# Shaping a nanobody against SdhE

A glutamate sits between two leucines in a helix of SdhE, a charged side chain in otherwise greasy company. This FAD assembly factor, from a Gammaproteobacteria bacterium, is our target, and the binder is a 124-residue nanobody.

Target sequence: MCPMTDVDKNKLRWRSRRGLLELDLLLVNFVDDGFDELSPNQQGHYRRLLEEEDPDLLSWFSRSTVAEDPDFQALVEHILLRVQP

Starting nanobody: QVQLVESGGSLVQPGGSLRLSCAASGRNLNLYGIGWFRQAPGKEREFVAAIRWVDGTTNYADSAKGRFTLSRDNTKNTVYLQMNSLKPDDTAVYYCAAWLILLLVLSAENLAYWGQGTQVTVSS

Computed backbone of the complex, before any changes:
């Protein structure tokens, strides 16, 4: 895995803030603690995930719905499993 | 990952008071609601009270309102449940739980971290 530069990580942290307190906490903490552990391919999927609409992200991360894109759903589960039993 | 250790359960007389403690450890506590559930023999586990760690917002079950008070100590990462005017119906094992705030409602107990439980017995 290739570690991000500080500049790149700060940009990713900024993009991860959605203006929804609970989602912001989850995603920003993931950038800090878990993004570097992803493969480059998965890192690309995360960057694409951040382009999705806030209601969809909230619905997926709250487990109200499942993302149809399997790459997104795998990331959602990965991120959630880091903070759940 | 979050670890929770409860303490303070005891035998008390009706009308008495008791304070339960839940010491939390782990990363990113701000992601969690932390609170109390209880389970009496032969009954399902029921919600008592919870606090959102990030801002201290509290929520109480109807059975707890007016008698029980949640508080937290951020320097000790500890949540307290002050129980006053205890009744025999409050007899139960009390569990501390932590769950991801985004889940809005704790509807899947397997998605929460749980403590080992502490027994509260209200009897004359």
């Amino acid at each position: 895995m290739c570690p991000m530069t500080d500049v790149d990580k700060n940009k990713l942290r900024w993009r991860s803030r959605r203006g929804l307190l609970e989602l912001d906490l989850l995603l920003v903490n993931f950038v800090d603690d878990g993004f570097d552990e992803l493969s480059p391919n998965q890192q690309g999927h995360y960057r694409r995930l951040l382009e999705e609409e806030d209601p969809d992200l909230l619905s997926w991360f709250s487990r109200s719905t499942v993302a149809e894109d399997p790459d997104f759903q795998a990331l959602v589960e990965h991120i959630l499993l880091r903070v759940q039993p | 990952q979050v670890q929770l250790v409860e303490s303070g359960g005891s035998l008390v007389q009706p009308g008495g008071s008791l304070r339960l403690s839940c010491a939390a450890s782990g990363r990113n506590l701000n992601l969690y609601g932390i609170g109390w559930f209880r389970q009496a023999p032969g009954k399902e586990r029921e919600f008592v009270a919870a606090i959102r760690w990030v801002d201290g917002t509290t929520n109480y079950a109807d059975s707890a309102k007016g008698r029980f008070t949640l508080s937290r100590d951020n320097t000790k990462n500890t949540v307290y449940l002050q129980m006053n005017s205890l009744k025999p119906d409050d007899t139960a094992v009390y569990y501390c739980a932590a769950w991801l705030i985004l889940l809005l409602v704790l509807s899947a107990e397997n998605l929460a971290y749980w403590g080992q439980g502490t027994q509260v017995t209200v009897s004359s």

All structures and outcomes here are computed, and none has been measured. Numbering runs sequentially along each chain rather than following an antibody scheme. Every change is in the binder, and each candidate is built on and compared with the current lead. That is initially the starting nanobody, which has no reliable modelled position on the target.

## 1. L102F and Y113F

For this pair of CDR3 changes, predicted binding is weaker than that of the current lead. Neither design docks convincingly, so no contacts can explain the difference. Both changes are dropped.

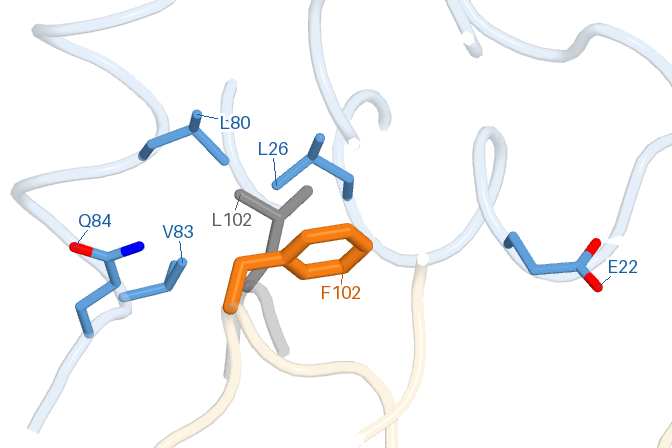
L102F near the target's Glu22, Leu26 and Val83, with the old binder laid onto the new pose; old side chains are gray, new ones orange and target residues blue. The close-ups each come from a single predicted structure, whose polar contacts are dashed; a bond that most other predictions lack is treated as absent in the text.

## 2. L31W and V54I

Once L31W enters CDR1 and V54I enters CDR2, the nanobody is predicted to bind more weakly. Both add hydrophobic bulk, but the docking stays uncertain and offers no explanation. The starting design remains the current lead.

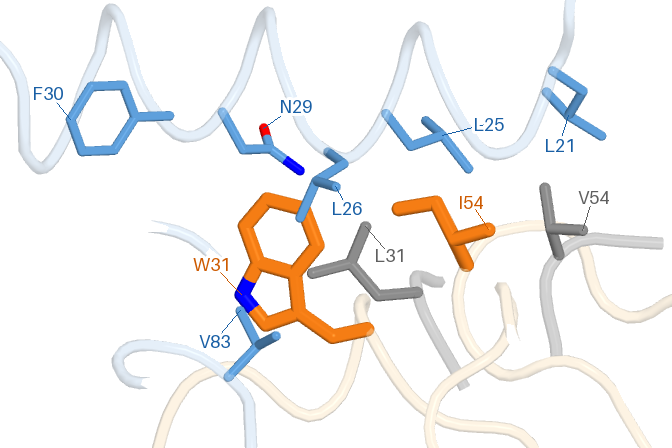
L31W and V54I with the target's Leu21, Leu25, Leu26 and Asn29.

## 3. L104P and S107P

In silico, this candidate's affinity improves greatly. A credible pose appears, although neither CDR3 proline touches the target consistently. Proline restricts the backbone, so one or both may hold the loop in a shape that presents its other residues well. Both are carried forward.

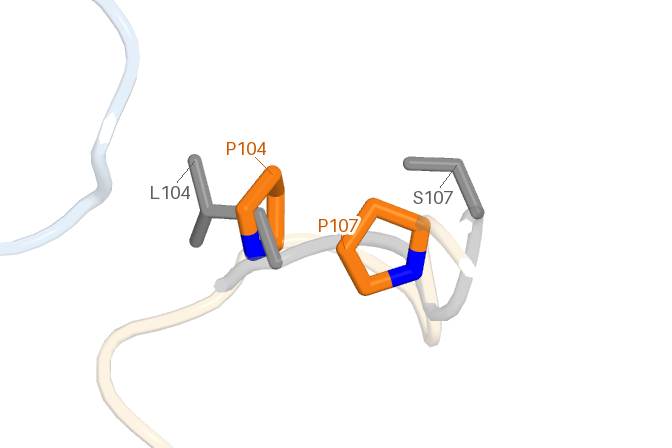
L104P and S107P, with no target residue close enough to draw.

## 4. L102I and Y113R

With these CDR3 changes, predicted affinity goes up. Leu102 lies against the target's Glu22, Leu26, Phe61 and Ser62, whereas Ile102 trades Ser62 for Leu23, a more hydrophobic partner. Arg113 keeps only Pro85 of the tyrosine's contacts with the target's Val83, Gln84 and Pro85.

Elsewhere, the binder's Val2 and Tyr32 gain Pro85 and Leu103 gains Arg63, while some contacts disappear, including Asn28's hydrogen bond to the target's Asp33. This comparison cannot divide the credit, and both changes join the current lead.

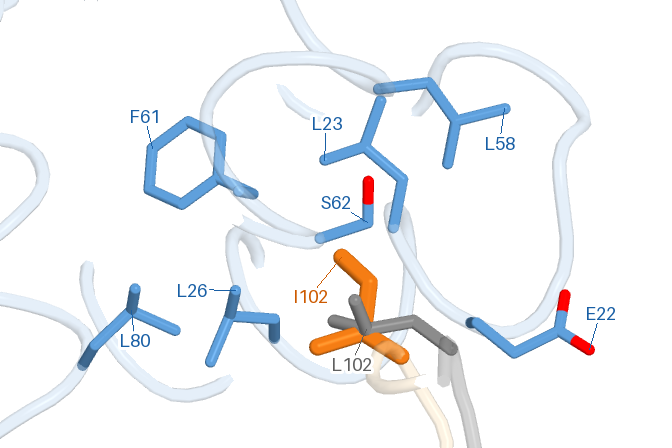
L102I among the target's Glu22, Leu23, Leu26, Phe61 and Ser62.

## 5. L100I and L111K

Together, these CDR3 changes are expected to lower affinity sharply. Ile100 meets the target's Val83 just as leucine does. Lys111, replacing a leucine that only grazes the target, puts a positive charge near the target's Arg63, where repulsion is plausible. The binder's Asn28 also loses its hydrogen bond to the target's Asn29. Neither change is kept.

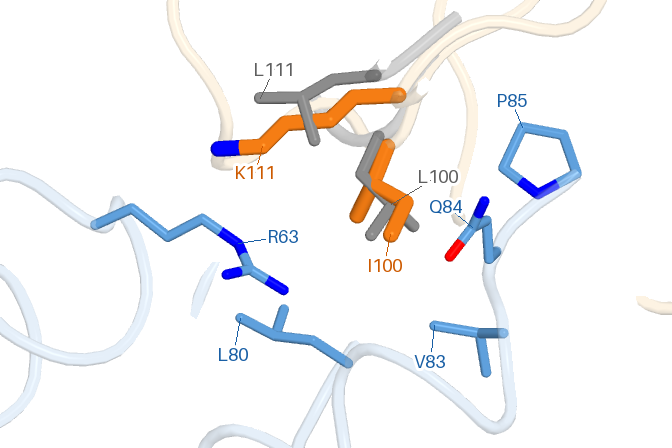
L100I and L111K with the target's Arg63, Val83, Gln84 and Pro85.

## 6. I102L and A108S

Summed up briefly, the prediction for this pair is much worse. Leu102 reaches the same four target residues as isoleucine, and CDR3 position 108 makes no lasting contact as either alanine or serine. The contacts do not explain the loss, and the current lead stands.

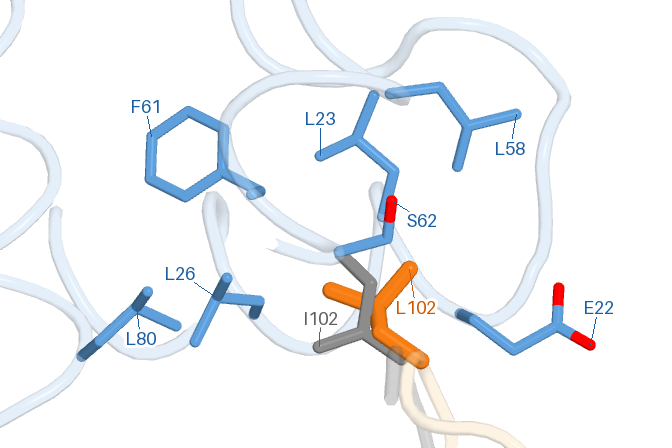
I102L beside the target's Glu22, Leu23, Leu26 and Phe61.

## 7. Y32D and L100G

With this pair, modelled binding is far weaker than that of the current lead, and the pose becomes unreliable. In the current lead, CDR1's Tyr32 hydrogen-bonds to the backbone of the target's Val83 and rests against Pro85, while Leu100 covers Val83. A short, charged aspartate and a glycine probably cannot replace that cover. Both are discarded.

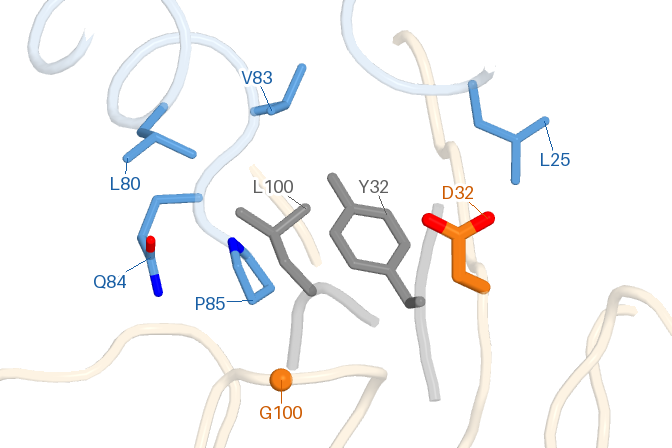
Y32D and L100G, laid onto the earlier pose, near the target's Val83, Gln84 and Pro85.

## 8. L100A and L103F

Once these changes enter CDR3, the model predicts a weaker binder. Ala100 scarcely reaches the target's Val83. Phe103 keeps leucine's contacts with the target's Ser62 and Arg63 and adds Leu80. Lost packing at position 100 may outweigh that addition, but the two effects are not separated. The pair is dropped.

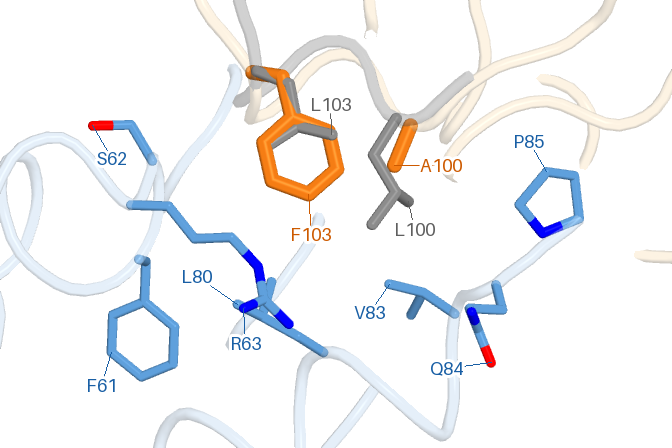
L100A and L103F with the target's Ser62, Arg63, Leu80 and Val83.

## 9. L100V and L111K

In silico, this candidate's affinity declines. Val100 still touches the target's Val83, and Lys111 merely brushes Gln84 and Pro85, this time without approaching Arg63 closely. The contacts show no clear cause, so the current lead is retained.

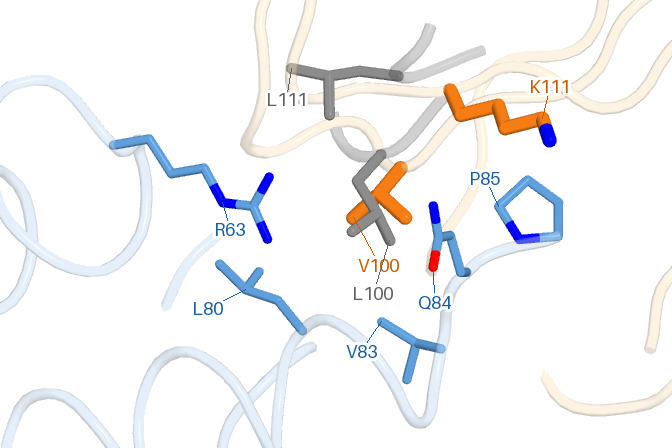
L100V and L111K near the target's Arg63, Val83, Gln84 and Pro85.

## 10. N28L and I101K

For this pair, predicted affinity goes down. In CDR1, Leu28 exchanges asparagine's hydrogen bond to the target's Asn29 for contact with Val83. In CDR3, Lys101 lies against the target's Glu22 as isoleucine does, with no salt bridge despite the opposite charges. The binder's Val54 gains the target's Leu21, but the lost hydrogen bond may matter more. Neither change stays.

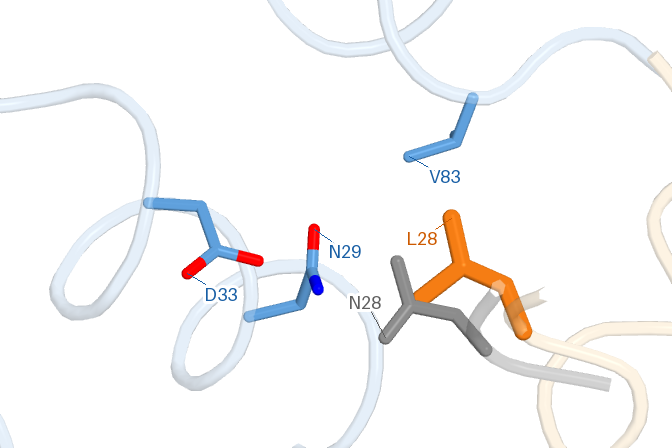
N28L with the target's Asn29, Asp33 and Val83.

## 11. L111K

On its own, L111K is expected to lower affinity. The lysine again sits near the target's Arg63, consistent with repulsion, though that cannot be the whole account for candidate 9. The loss is smaller than in candidate 5, suggesting that L100I adds a cost there. Leu111 stays for this round.

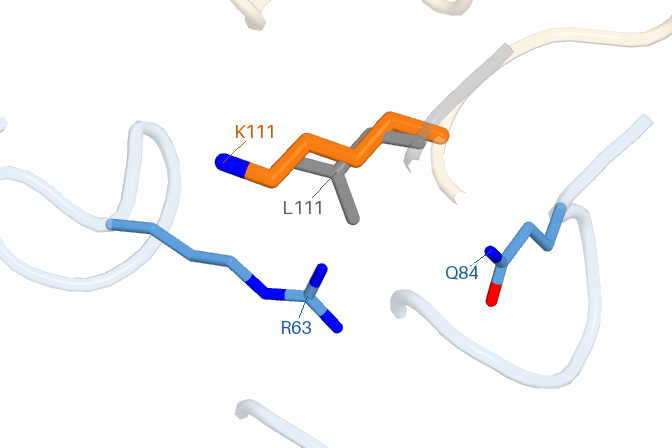
L111K near the target's Arg63 and Gln84.

## 12. I102L

The computed verdict on I102L alone is much worse. Leucine keeps the target's Glu22, Leu26 and Phe61 but misses Leu23. Since it does reach Leu23 in candidate 6, that missing contact is an incomplete explanation. Isoleucine branches closer to the backbone, which may suit this hydrophobic patch or steady the loop. Ile102 is retained.

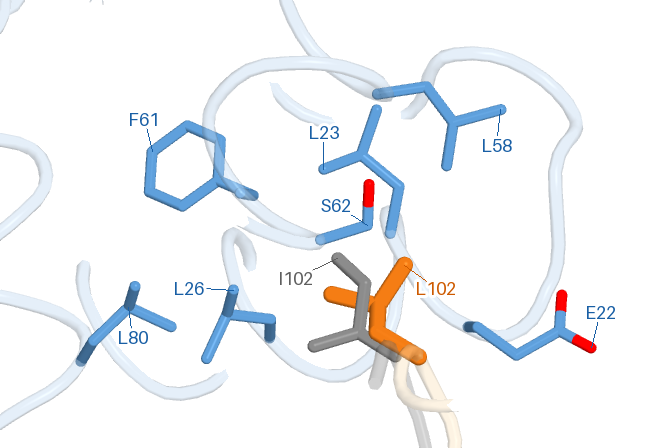
I102L among the target's Glu22, Leu23, Leu26 and Phe61.

## 13. Y32F and R52Q

For this candidate, predicted binding is much weaker than that of the current lead. Phe32 keeps the target's Pro85 but lacks the hydroxyl for a hydrogen bond to the Val83 backbone. In CDR2, neutral Gln52 gives up arginine's salt bridge to the target's Glu22 and only skims Leu21. Either loss could be responsible, and both changes are dropped.

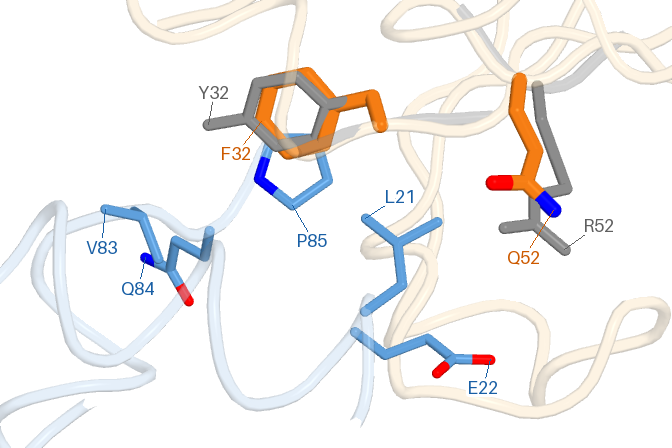
Y32F and R52Q with the target's Leu21, Glu22, Val83 and Pro85.

## 14. L111Y

Once L111Y is introduced, the nanobody is predicted to bind more tightly. The tyrosine makes no persistent target contact, not even leucine's faint ones. Instead, the binder's Arg52, Val54 and Ala98 gain packing against the target's Glu22, Leu21 and Pro85, respectively. The benefit therefore seems indirect, perhaps through how CDR3 settles. This becomes the current lead.

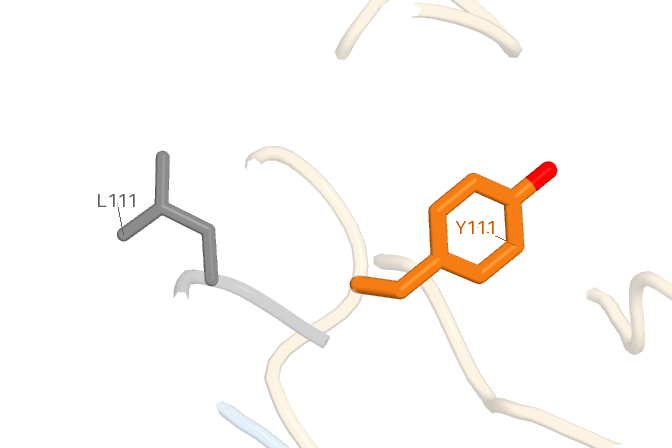
L111Y, with the old binder laid onto the new pose and no target residue close enough to draw.

## 15. Y32H and L103F

In silico, affinity improves with this pair. His32 preserves the hydrogen bond to the target's Val83 backbone and the contact with Pro85, though it no longer packs against Val83. The larger Phe103 again adds the target's Leu80 to Ser62 and Arg63.

The binder's Asn28 gains Val83 and Ile102 gains Ser62, while Val54 loses Leu21. Extending hydrophobic contact while keeping the hydrogen bond plausibly helps, but neither change is tested alone. Both are carried forward.

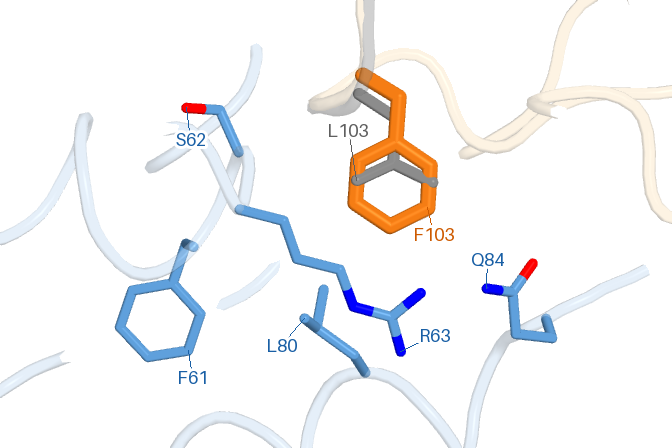
L103F beside the target's Ser62, Arg63 and Leu80.

## 16. N28Q and D55E

With these changes, predicted affinity falls steeply and no dependable pose remains. Each lengthens a side chain by one carbon. Asn28 hydrogen-bonds to the target's Asn29 and touches Val83, whereas CDR2's Asp55 hardly meets Leu21. Disturbed geometry at position 28 is thus a reasonable but unproven suspect. The current lead stands.

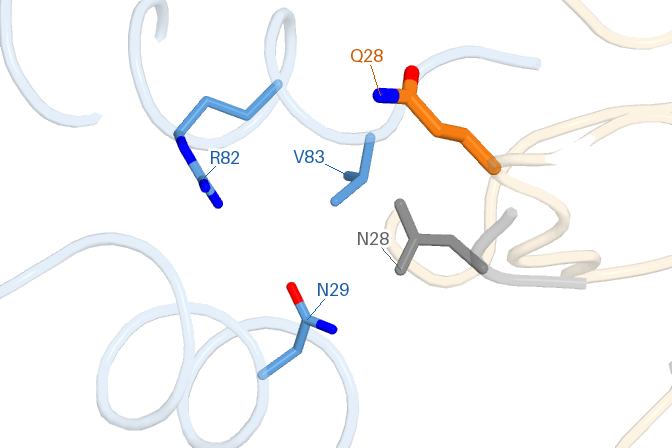
N28Q, laid onto the earlier pose, near the target's Asn29, Arg82 and Val83.

## 17. L31W and I102L

This pair is expected to reduce affinity greatly, and the docking becomes uncertain. CDR1's Leu31 fits against the target's Leu25, Asn29 and Val83, where tryptophan may be too bulky. However, I102L is already costly alone, so the tryptophan's share is unknown. Neither is kept.

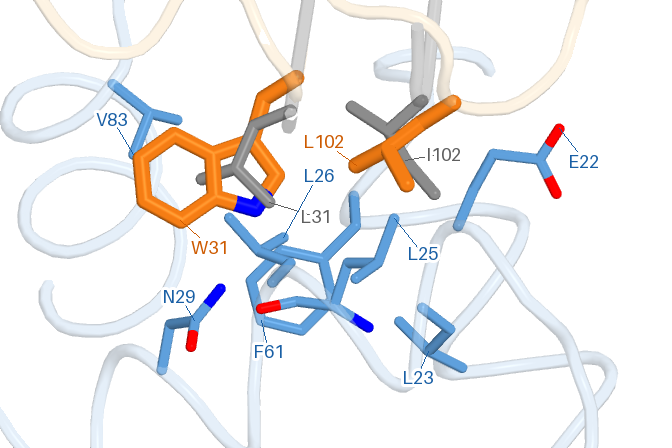
L31W and I102L with the target's Leu23, Leu25, Asn29, Phe61 and Val83.

## 18. R52S and L100K

The prediction for this pair is far worse, with no trustworthy pose. Serine cannot reproduce Arg52's salt bridge to the target's Glu22, and lysine brings a charge to where Leu100 covers the target's Val83. Either could undermine the interface, and both are discarded.

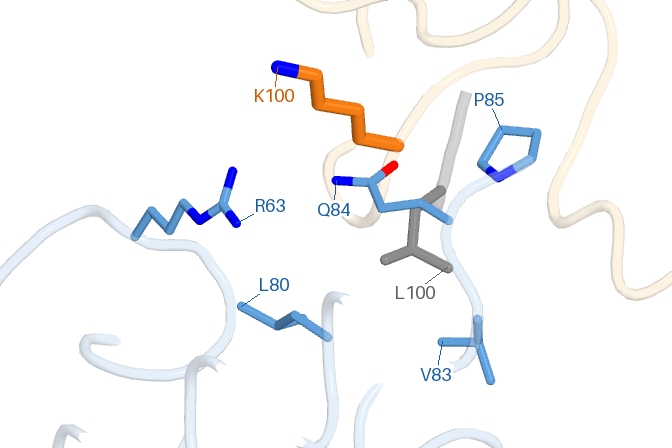
L100K, laid onto the earlier pose, near the target's Arg63, Leu80 and Val83.

## What the predictions favor

The best design is candidate 15, carrying Y32H, L102I, L103F, L104P, S107P, L111Y and Y113R. It has a confidently modelled interface and far stronger predicted binding than the start.

Final nanobody: QVQLVESGGSLVQPGGSLRLSCAASGRNLNLHGIGWFRQAPGKEREFVAAIRWVDGTTNYADSAKGRFTLSRDNTKNTVYLQMNSLKPDDTAVYYCAAWLIIFPVLPAENYARWGQGTQVTVSS

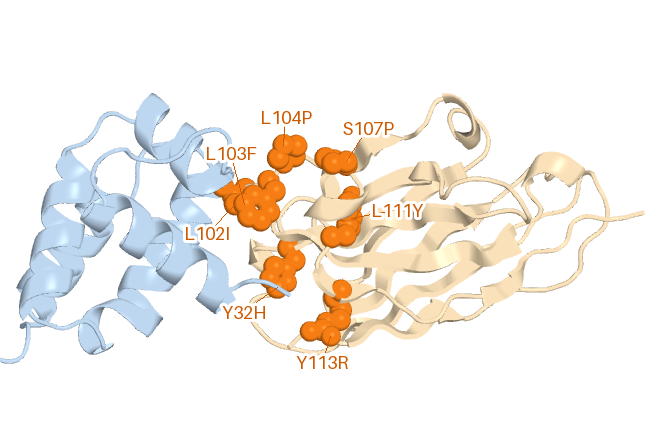
The final complex, with the target pale blue, the binder pale orange and side chains that differ from the start as orange spheres.

Around the target's Glu22, the predictions favor a salt bridge from Arg52, with Ile101 alongside. Isoleucine at binder position 102, against the target's Glu22, Leu23, Phe61 and Ser62, is the most clearly isolated preference among the contacting residues. Next to it, Phe103 extends the interface to the target's Arg63 and Leu80.

At the target's C-terminal end, the favored designs cover Val83 with Leu31 and Leu100 and offer its backbone a hydrogen bond from histidine or tyrosine at position 32. That ring also meets the target's Pro85, as do the binder's Val2, Ala98, Ala112 and Arg113. Asn28 supplies a short polar partner for the target's Asn29. Away from direct contact, the predictions favor the proline pair at 104 and 107 and tyrosine at 111, probably for their effect on CDR3 shape.

The clearest things to avoid are leucine at 102 and lysine at 111. Paired changes also argue, less directly, against replacing Leu100, enlarging Leu31, or giving up the polar interactions at 28, 32 and 52.